# Fitting a minibinder to the strands of a T9SS sorting domain

Exposed β-strands pose a mixed chemical problem. Their backbone needs hydrogen-bond partners, while their side chains place greasy and charged groups close together. The target here, a T9SS type A sorting domain-containing protein from a Clostridiaceae bacterium, offers such a surface to a 92-residue minibinder.

Target sequence: MIEYKLTRPAIVWFSVHNNIGQPMRRTNQRSLNTGQHNETIPMGGLPVGTYTVYVHVDDMVMSRVLVKR

Starting binder: DELEIAEEPELEDLSEDEENELAKEFHAGDPDVEEVKASREKNMLITEYKYSSGNIFLTIIIKEKDGLRVIMKNLNDPEPGIQIEIFFRKAQ

The predicted pose of the binder on its target:
């Protein structure tokens, strides 16, 4: 679960890539209001290991290497 | 099914090259990023990512007890203040 806070409305979506950069999962785009939000990315059926998760907020993008246990 | 930080990055005692490489990890492989500038204060990595579009994103990565906090702002946006705060929980 990823916790995040928006200071203004934004379109948010996530993608998950494996350790060689292949896209494995993508969430629907959500139009969210200001405030605290949570995202649980559906990881069912994926092997345990490391993944790069991209966080898209309108035109801003950031990524982080995370682990599925 | 939970995703967690595998290993908390070291934010202290980094060289300038190490700061830049760590900053790239938060935009890994994005071909639209033309320039990354980074500086460090204590437990924070302060970065600017310049995009081919002309956008510049200010990203502050803060090492906390339970994980990493990431704060972002598009510097081309005239509205003051940060736009998003993300928390990545550390595995324990």
């Amino acid at each position: 679960m990823i916790e995040y806070k928006l200071t203004r409305p934004a379109i948010v979506w996530f993608s998950v890539h494996n350790n060689i950069g292949q896209p494995m999962r993508r969430t629907n785009q959500r139009s969210l209001n200001t405030g605290q939000h949570n995202e649980t990315i559906p990881m069912g059926g994926l092997p345990v290991g490391t993944y790069t998760v991209y966080v898209h907020v309108d035109d801003m993008v950031m990524s982080r290497v995370l682990v599925k246990r | 099914d939970e995703l967690e930080i595998a290993e908390e990055p070291e934010l202290e005692d980094l060289s300038e090259d190490e700061e830049n490489e760590l900053a790239k990890e938060f935009h890994a492989g994005d071909p639209d990023v033309e320039e990354v500038k980074a500086s460090r204060e204590k437990n924070m990595l302060i970065t600017e990512y310049k995009y081919s579009s002309g956008n510049i994103f200010l990203t502050i990565i803060i090492k906390e007890k339970d994980g990493l906090r990431v704060i972002m702002k598009n510097l081309n946006d005239p509205e003051p203040g940060i736009q998003i705060e993300i928390f990545f929980r550390k595995a324990q």

All structures and effects below come from computer prediction, and none has been confirmed by experiment. Each variant makes one or more swaps in the binder and is compared with the incumbent, the best design so far.

## The methionine patch and the binder's loops

M72E is predicted to destabilize the complex severely. Binder Met72, in strand 4, rests against target Met60 and Met62, whereas the glutamate cannot be placed with confidence. A charge is probably costly against this nonpolar patch.

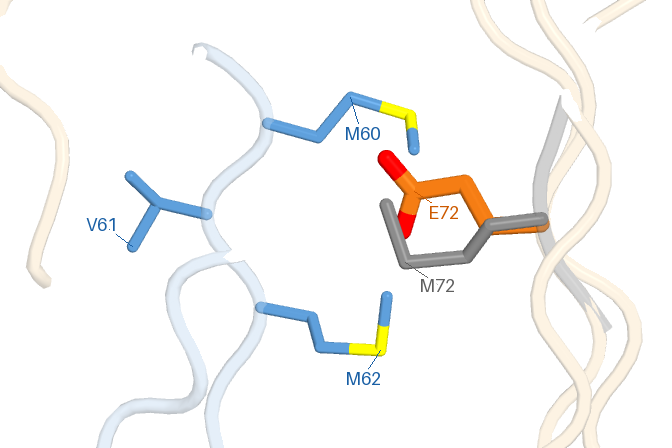
M72E near target Met60, Val61 and Met62, with the old side chain gray, the new one orange and target residues blue. Throughout, dashed lines are the polar contacts of just the one model drawn; the description keeps to bonds found in a majority of the models.

A6P with A28E gives a predicted loss. In the binder's N-terminal loop, Ala6 only grazes target Val67, while proline meets target Val65 and hydrogen-bonds through its backbone to target Arg64. Binder loop residue 28 keeps its backbone bond to target Tyr54 but loses the one to target Ser63. That may contribute, though neither swap is isolated.

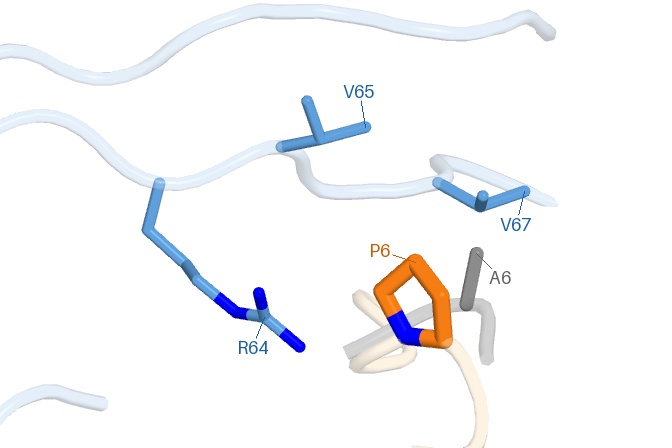
A6P near target Arg64, Val65 and Val67.

Together, E4V, D30I and F57Q are predicted to stabilize the complex. Binder Val4 retains the backbone pairing with target Val67 and adds contact with target Arg69. Where the loop's Asp30 had no steady partner, Ile30 covers target Tyr54, Val61 and Met62. In strand 3, Gln57 gives up phenylalanine's contact with target Asp59, stays against target Met60 and hydrogen-bonds to the backbone of target Val61. Added nonpolar burial and a satisfied backbone group plausibly help, and all three swaps are carried forward.

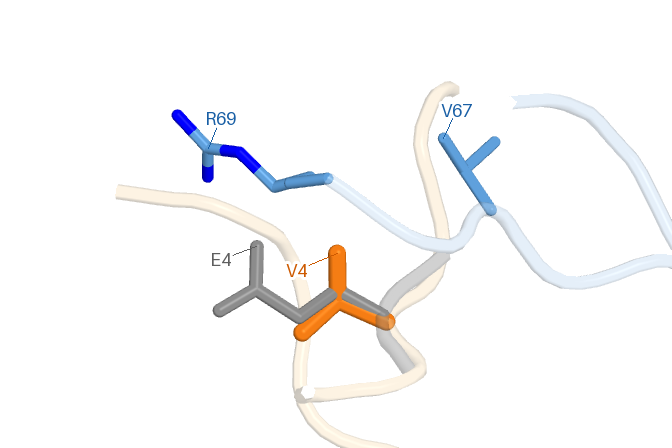
E4V near target Val67 and Arg69.

The pair V4E and H27L is predicted to be deleterious. Binder residue 4 loses its contact with target Arg69. In helix 1, His27 lies against target Val61, but leucine merely brushes target Ser63. Either swap could be responsible.

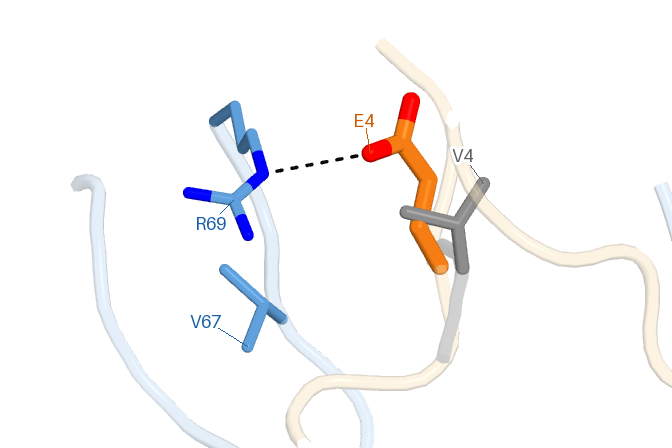
V4E near target Val67 and Arg69.

A predicted gain follows from I5L with E79L. In the N-terminal loop, leucine settles against target Arg64 and Leu66, which isoleucine scarcely reaches. Binder Leu79, in another loop, still touches target Arg8 but gives up glutamate's salt bridge to it. A closer fit at position 5 may outweigh that sacrifice. Both swaps join the incumbent.

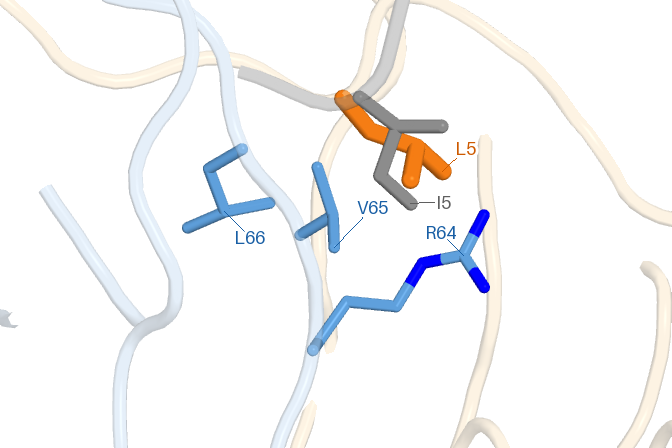
I5L near target Arg64, Val65 and Leu66.

## Along the target's terminal strands

E2R with F26W brings a large predicted loss. Near the binder's N-terminus, arginine is as loosely engaged as glutamate, but puts positive charge near target Lys68 and Arg69. In helix 1, Trp26 keeps phenylalanine's contacts with target Ser63 and Arg64 and adds target Met62, while binder Ala28 loses its backbone bond to target Ser63. Repulsion or crowding could explain the result.

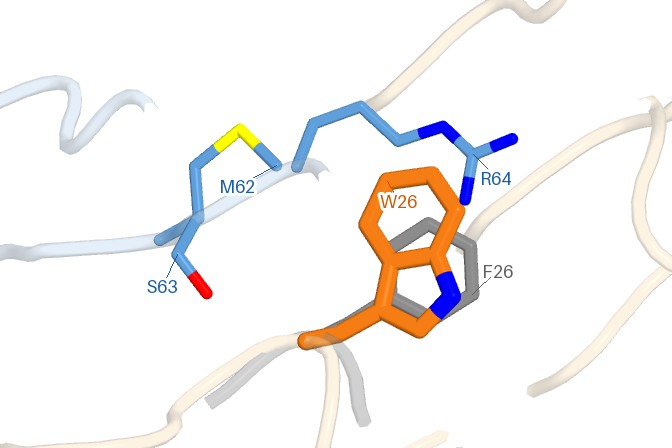
F26W near target Met62, Ser63 and Arg64.

L3I with E85M is predicted to destabilize the complex. Binder Leu3, in the N-terminal loop, nestles among target Met43, Leu66 and Lys68, and isoleucine retains only the methionine. In strand 5, Met85 keeps the backbone pairing with target Lys5 and also leans on that residue. The poorer fit at position 3 is a plausible cause.

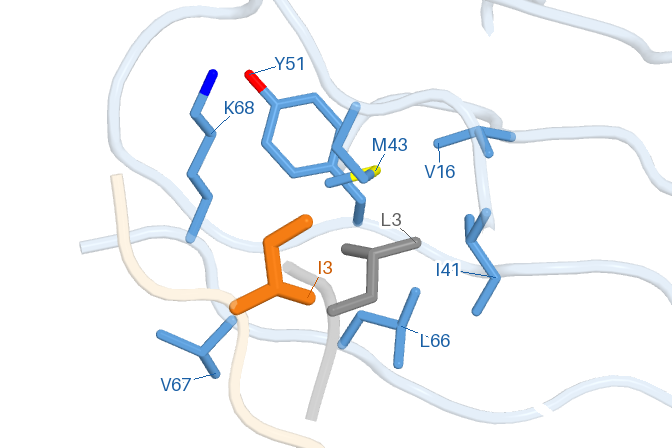
L3I near target Met43, Leu66 and Lys68.

Q57R combined with F87Q is predicted to be strongly deleterious. Binder Arg57 stays beside target Met60 but loses the hydrogen bond to target Val61. In strand 5, Gln87 preserves the backbone pairing with target Glu3 without the ring's contact. Both losses may matter.

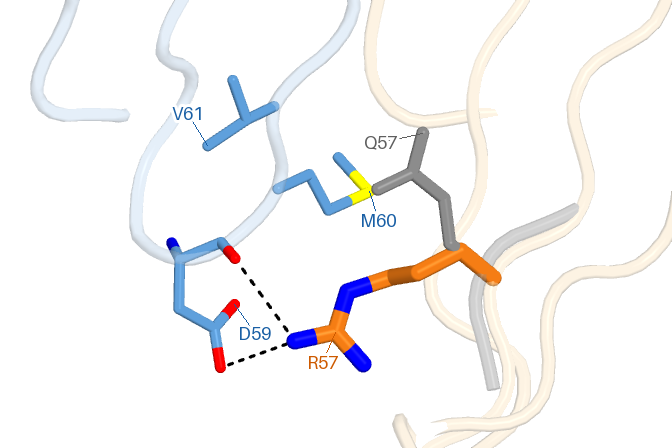
Q57R near target Asp59, Met60 and Val61.

V4E, I30D and Q57F restore three starting residues, for a predicted loss. Binder Glu4 now forms a salt bridge with target Arg69. However, Asp30 abandons target Tyr54 and Met62 and hardly reaches target Val61, while Phe57 trades the bond to that valine's backbone for contact with target Asp59. The salt bridge apparently cannot compensate.

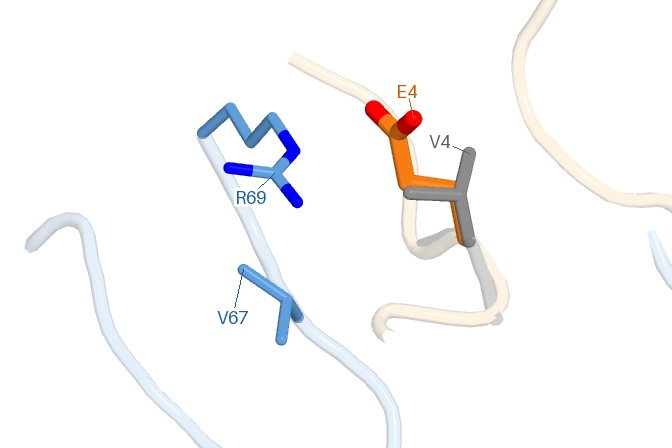
V4E near target Val67 and Arg69.

On its own, Q83L is predicted to destabilize the complex. This strand 5 position keeps its backbone bonds to target Thr7 and its contacts with target Arg8 and Met60, and leucine even adds target Val57. It cannot make glutamine's hydrogen bond to target Arg8, which suggests that the polar group is worth more here than extra nonpolar contact.

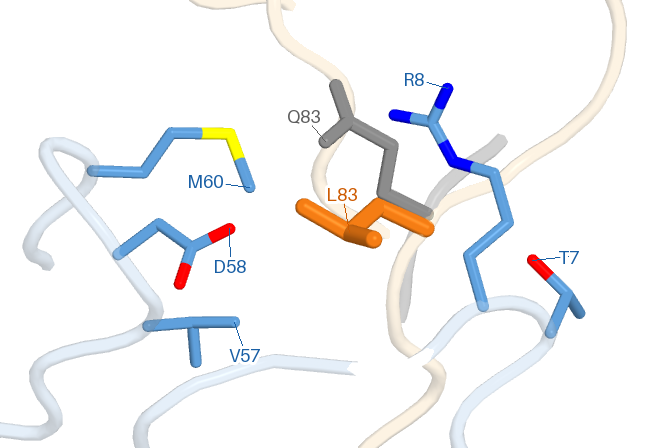
Q83L near target Thr7, Arg8, Val57 and Met60.

## Helix 1 and the neighboring sheet

E25R yields a predicted loss. Binder Glu25, in helix 1, only skims target Ser63, whereas the arginine's backbone hydrogen-bonds to it. These contacts do not explain the outcome, though added positive charge may be unwelcome in the neighborhood of target Arg64.

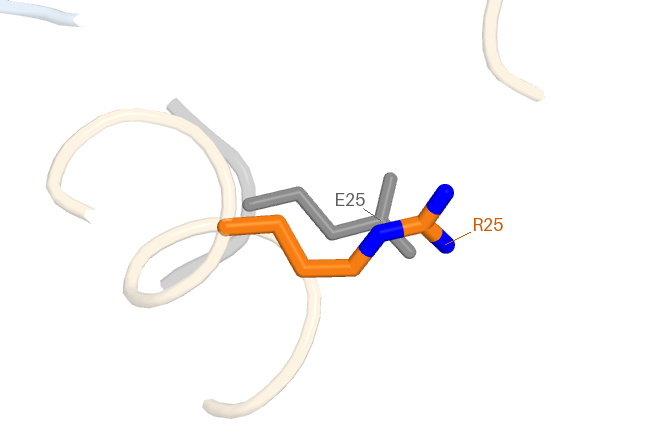
E25R, with no target residue close enough to be drawn.

L22Y with A28E is predicted to be beneficial. In helix 1, Leu22 has no steady partner, but tyrosine lies against target Arg64, a pairing that suits an aromatic ring. Binder Glu28 keeps alanine's backbone bonds to target Tyr54 and Ser63, and binder Glu8 and Glu25 gain salt bridges to target Arg64. Since A28E also appeared in a losing variant, better engagement of the arginine is the likelier explanation. Both swaps are kept.

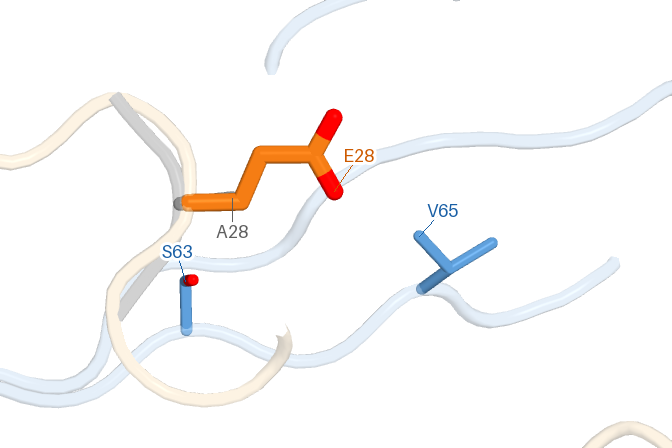
A28E near target Ser63 and Val65.

H27V alone produces a predicted gain and enters the incumbent. Binder His27 hydrogen-bonds to the backbone of target Val61, while valine makes only glancing contact with target Ser63. The local contacts do not account for the gain. Elsewhere, binder Ile82 meets target Thr7 and binder Ala91 meets target Arg69, so the effect may be indirect.

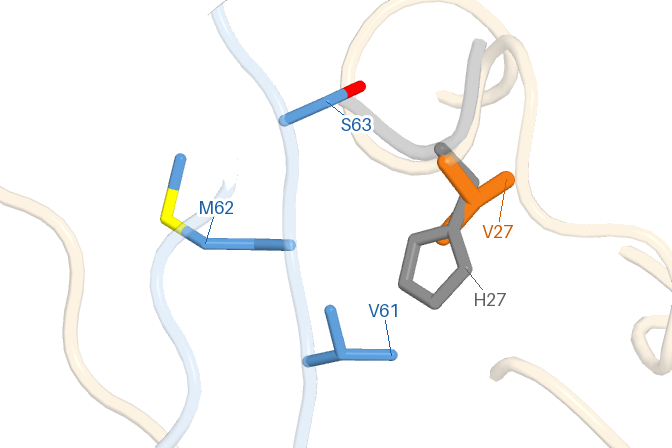
H27V near target Val61, Met62 and Ser63.

E85A with R89K is predicted to be neutral, and the incumbent stays. In strand 5, Ala85 maintains the backbone pairing with target Lys5, while Lys89 loses arginine's salt bridge to target Glu3. Neither original side chain seems essential, unless their effects cancel.

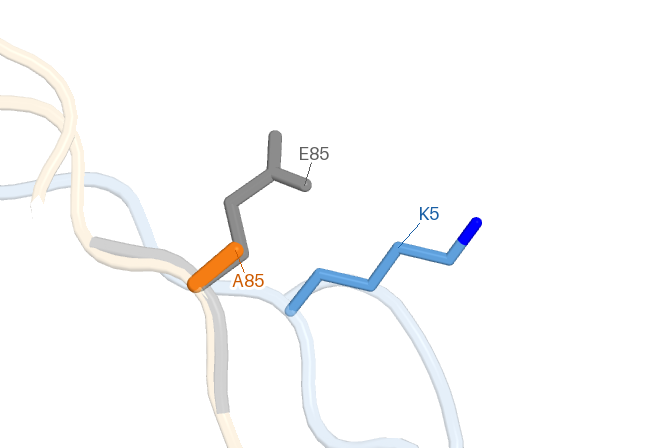
E85A near target Lys5.

F26V and E48Y together are predicted to stabilize the complex. Binder Val26 relinquishes target Arg64, keeps target Met62 and gains further backbone hydrogen bonding to target Ser63. Binder Tyr22 now rests on the arginine, and binder Ala6 pairs with the backbone of target Val65. Residue 48, in strand 2, has no steady target contact before or after. The smaller residue 26 may let its neighbors settle, although an indirect effect of Tyr48 remains possible. Both swaps are adopted.

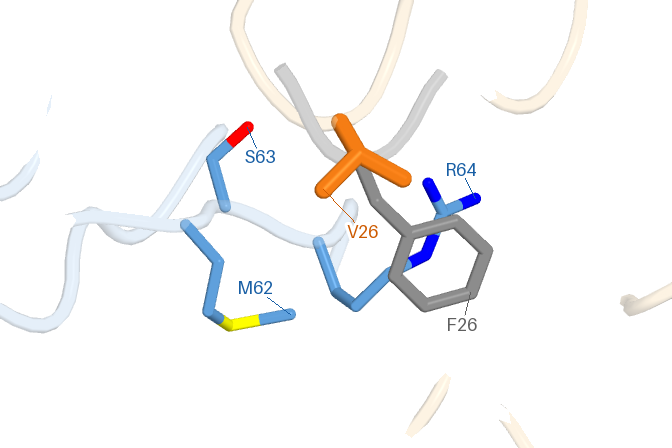
F26V near target Met62, Ser63 and Arg64.

## Side chains around the target's C-terminal strand

The combination of E8H, V26I and F88L is predicted to destabilize the complex sharply. In the binder's N-terminal loop, His8 loses the salt bridge to target Arg64. Binder Ile26 loses target Met62 and the backbone-to-backbone bond with target Ser63. In strand 5, Phe88 spans target Ile2, Val55, Met62, Arg64 and Leu66, of which leucine reaches only Ile2 and Arg64. Every swap removes something, so none can be singled out.

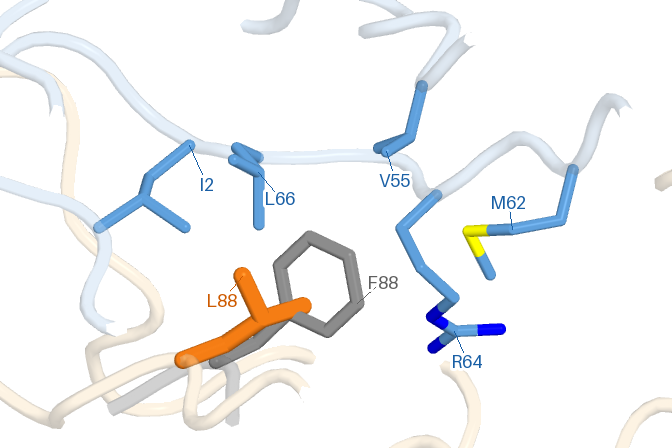
F88L near target Ile2, Val55, Met62, Arg64 and Leu66.

A large predicted loss accompanies L3I with I30V. Both positions keep their partners: target Met43, Leu66 and Lys68 for residue 3, and target Tyr54 and Val61 for residue 30. Binder Ile86, however, loses target Val55 and Met62. Small changes of shape may shift the wider interface, but the local contacts leave the size of the loss unexplained.

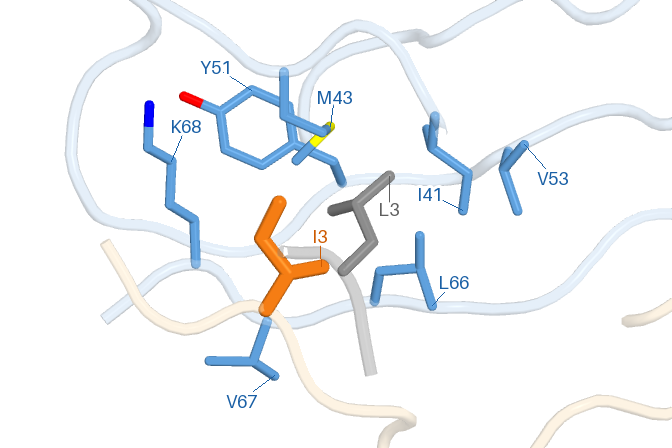
L3I near target Met43, Leu66 and Lys68.

V27L with Q57F is predicted to be highly deleterious. Binder residue 27 remains only lightly engaged with target Ser63. Binder Phe57 keeps target Met60 but cannot hydrogen-bond to target Val61, and binder Gln83 loses its bond to target Arg8. Each variant that replaces Gln57 loses the Val61 bond and fares worse, which implicates it, though always alongside other swaps.

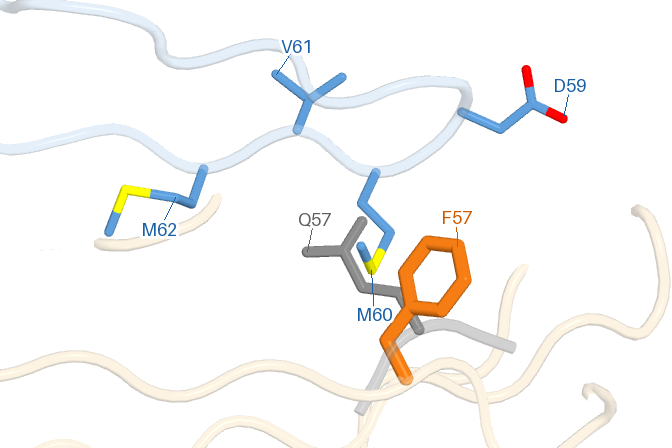
Q57F near target Asp59, Met60, Val61 and Met62.

## What this target wants

The best design carries E4V, I5L, L22Y, F26V, H27V, A28E, D30I, E48Y, F57Q and E79L. It is predicted to form a far more stable complex than the starting binder, with a confidently modelled interface.

Final binder: DELVLAEEPELEDLSEDEENEYAKEVVEGIPDVEEVKASREKNMLITYYKYSSGNIQLTIIIKEKDGLRVIMKNLNDPLPGIQIEIFFRKAQ

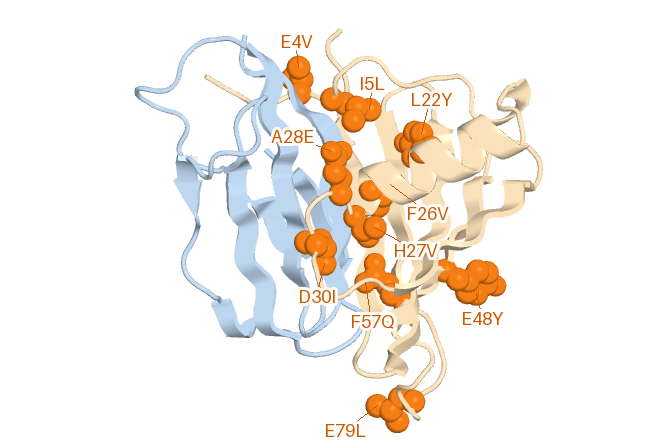
The whole final complex, with the target pale blue, the binder pale orange and side chains that differ from the start as orange spheres.

The predictions favor backbone pairing with both terminal strands of the target. Binder residues 83, 85 and 87 pair with target Thr7, Lys5 and Glu3, while binder residues 4, 6 and 26 pair with target Val67, Val65 and Ser63.

Around those bonds, they favor well-fitted nonpolar side chains: binder Met72 on the target's methionines, Ile84, Ile86 and Phe88 across its sheet, Leu3 and Leu5 near target Leu66, and Ile30 on target Tyr54. Compact valines suit binder positions 26 and 27. Polar groups are favored where they have specific partners, namely binder Gln57 at the backbone of target Val61 and binder Gln83 at target Arg8. Target Arg64 appears well served by aromatic and acidic neighbors, binder Tyr22 and Glu8.

The predictions argue most directly against glutamate at binder position 72, leucine at 83 and arginine at 25. With less certainty, because those swaps come in combinations, they disfavor isoleucine at 3, larger residues at 26 and 27, smaller ones at 30 and 88, and replacing Gln57. An exposed salt bridge seems a poor exchange for a snug fit or a hydrogen bond to the target's backbone.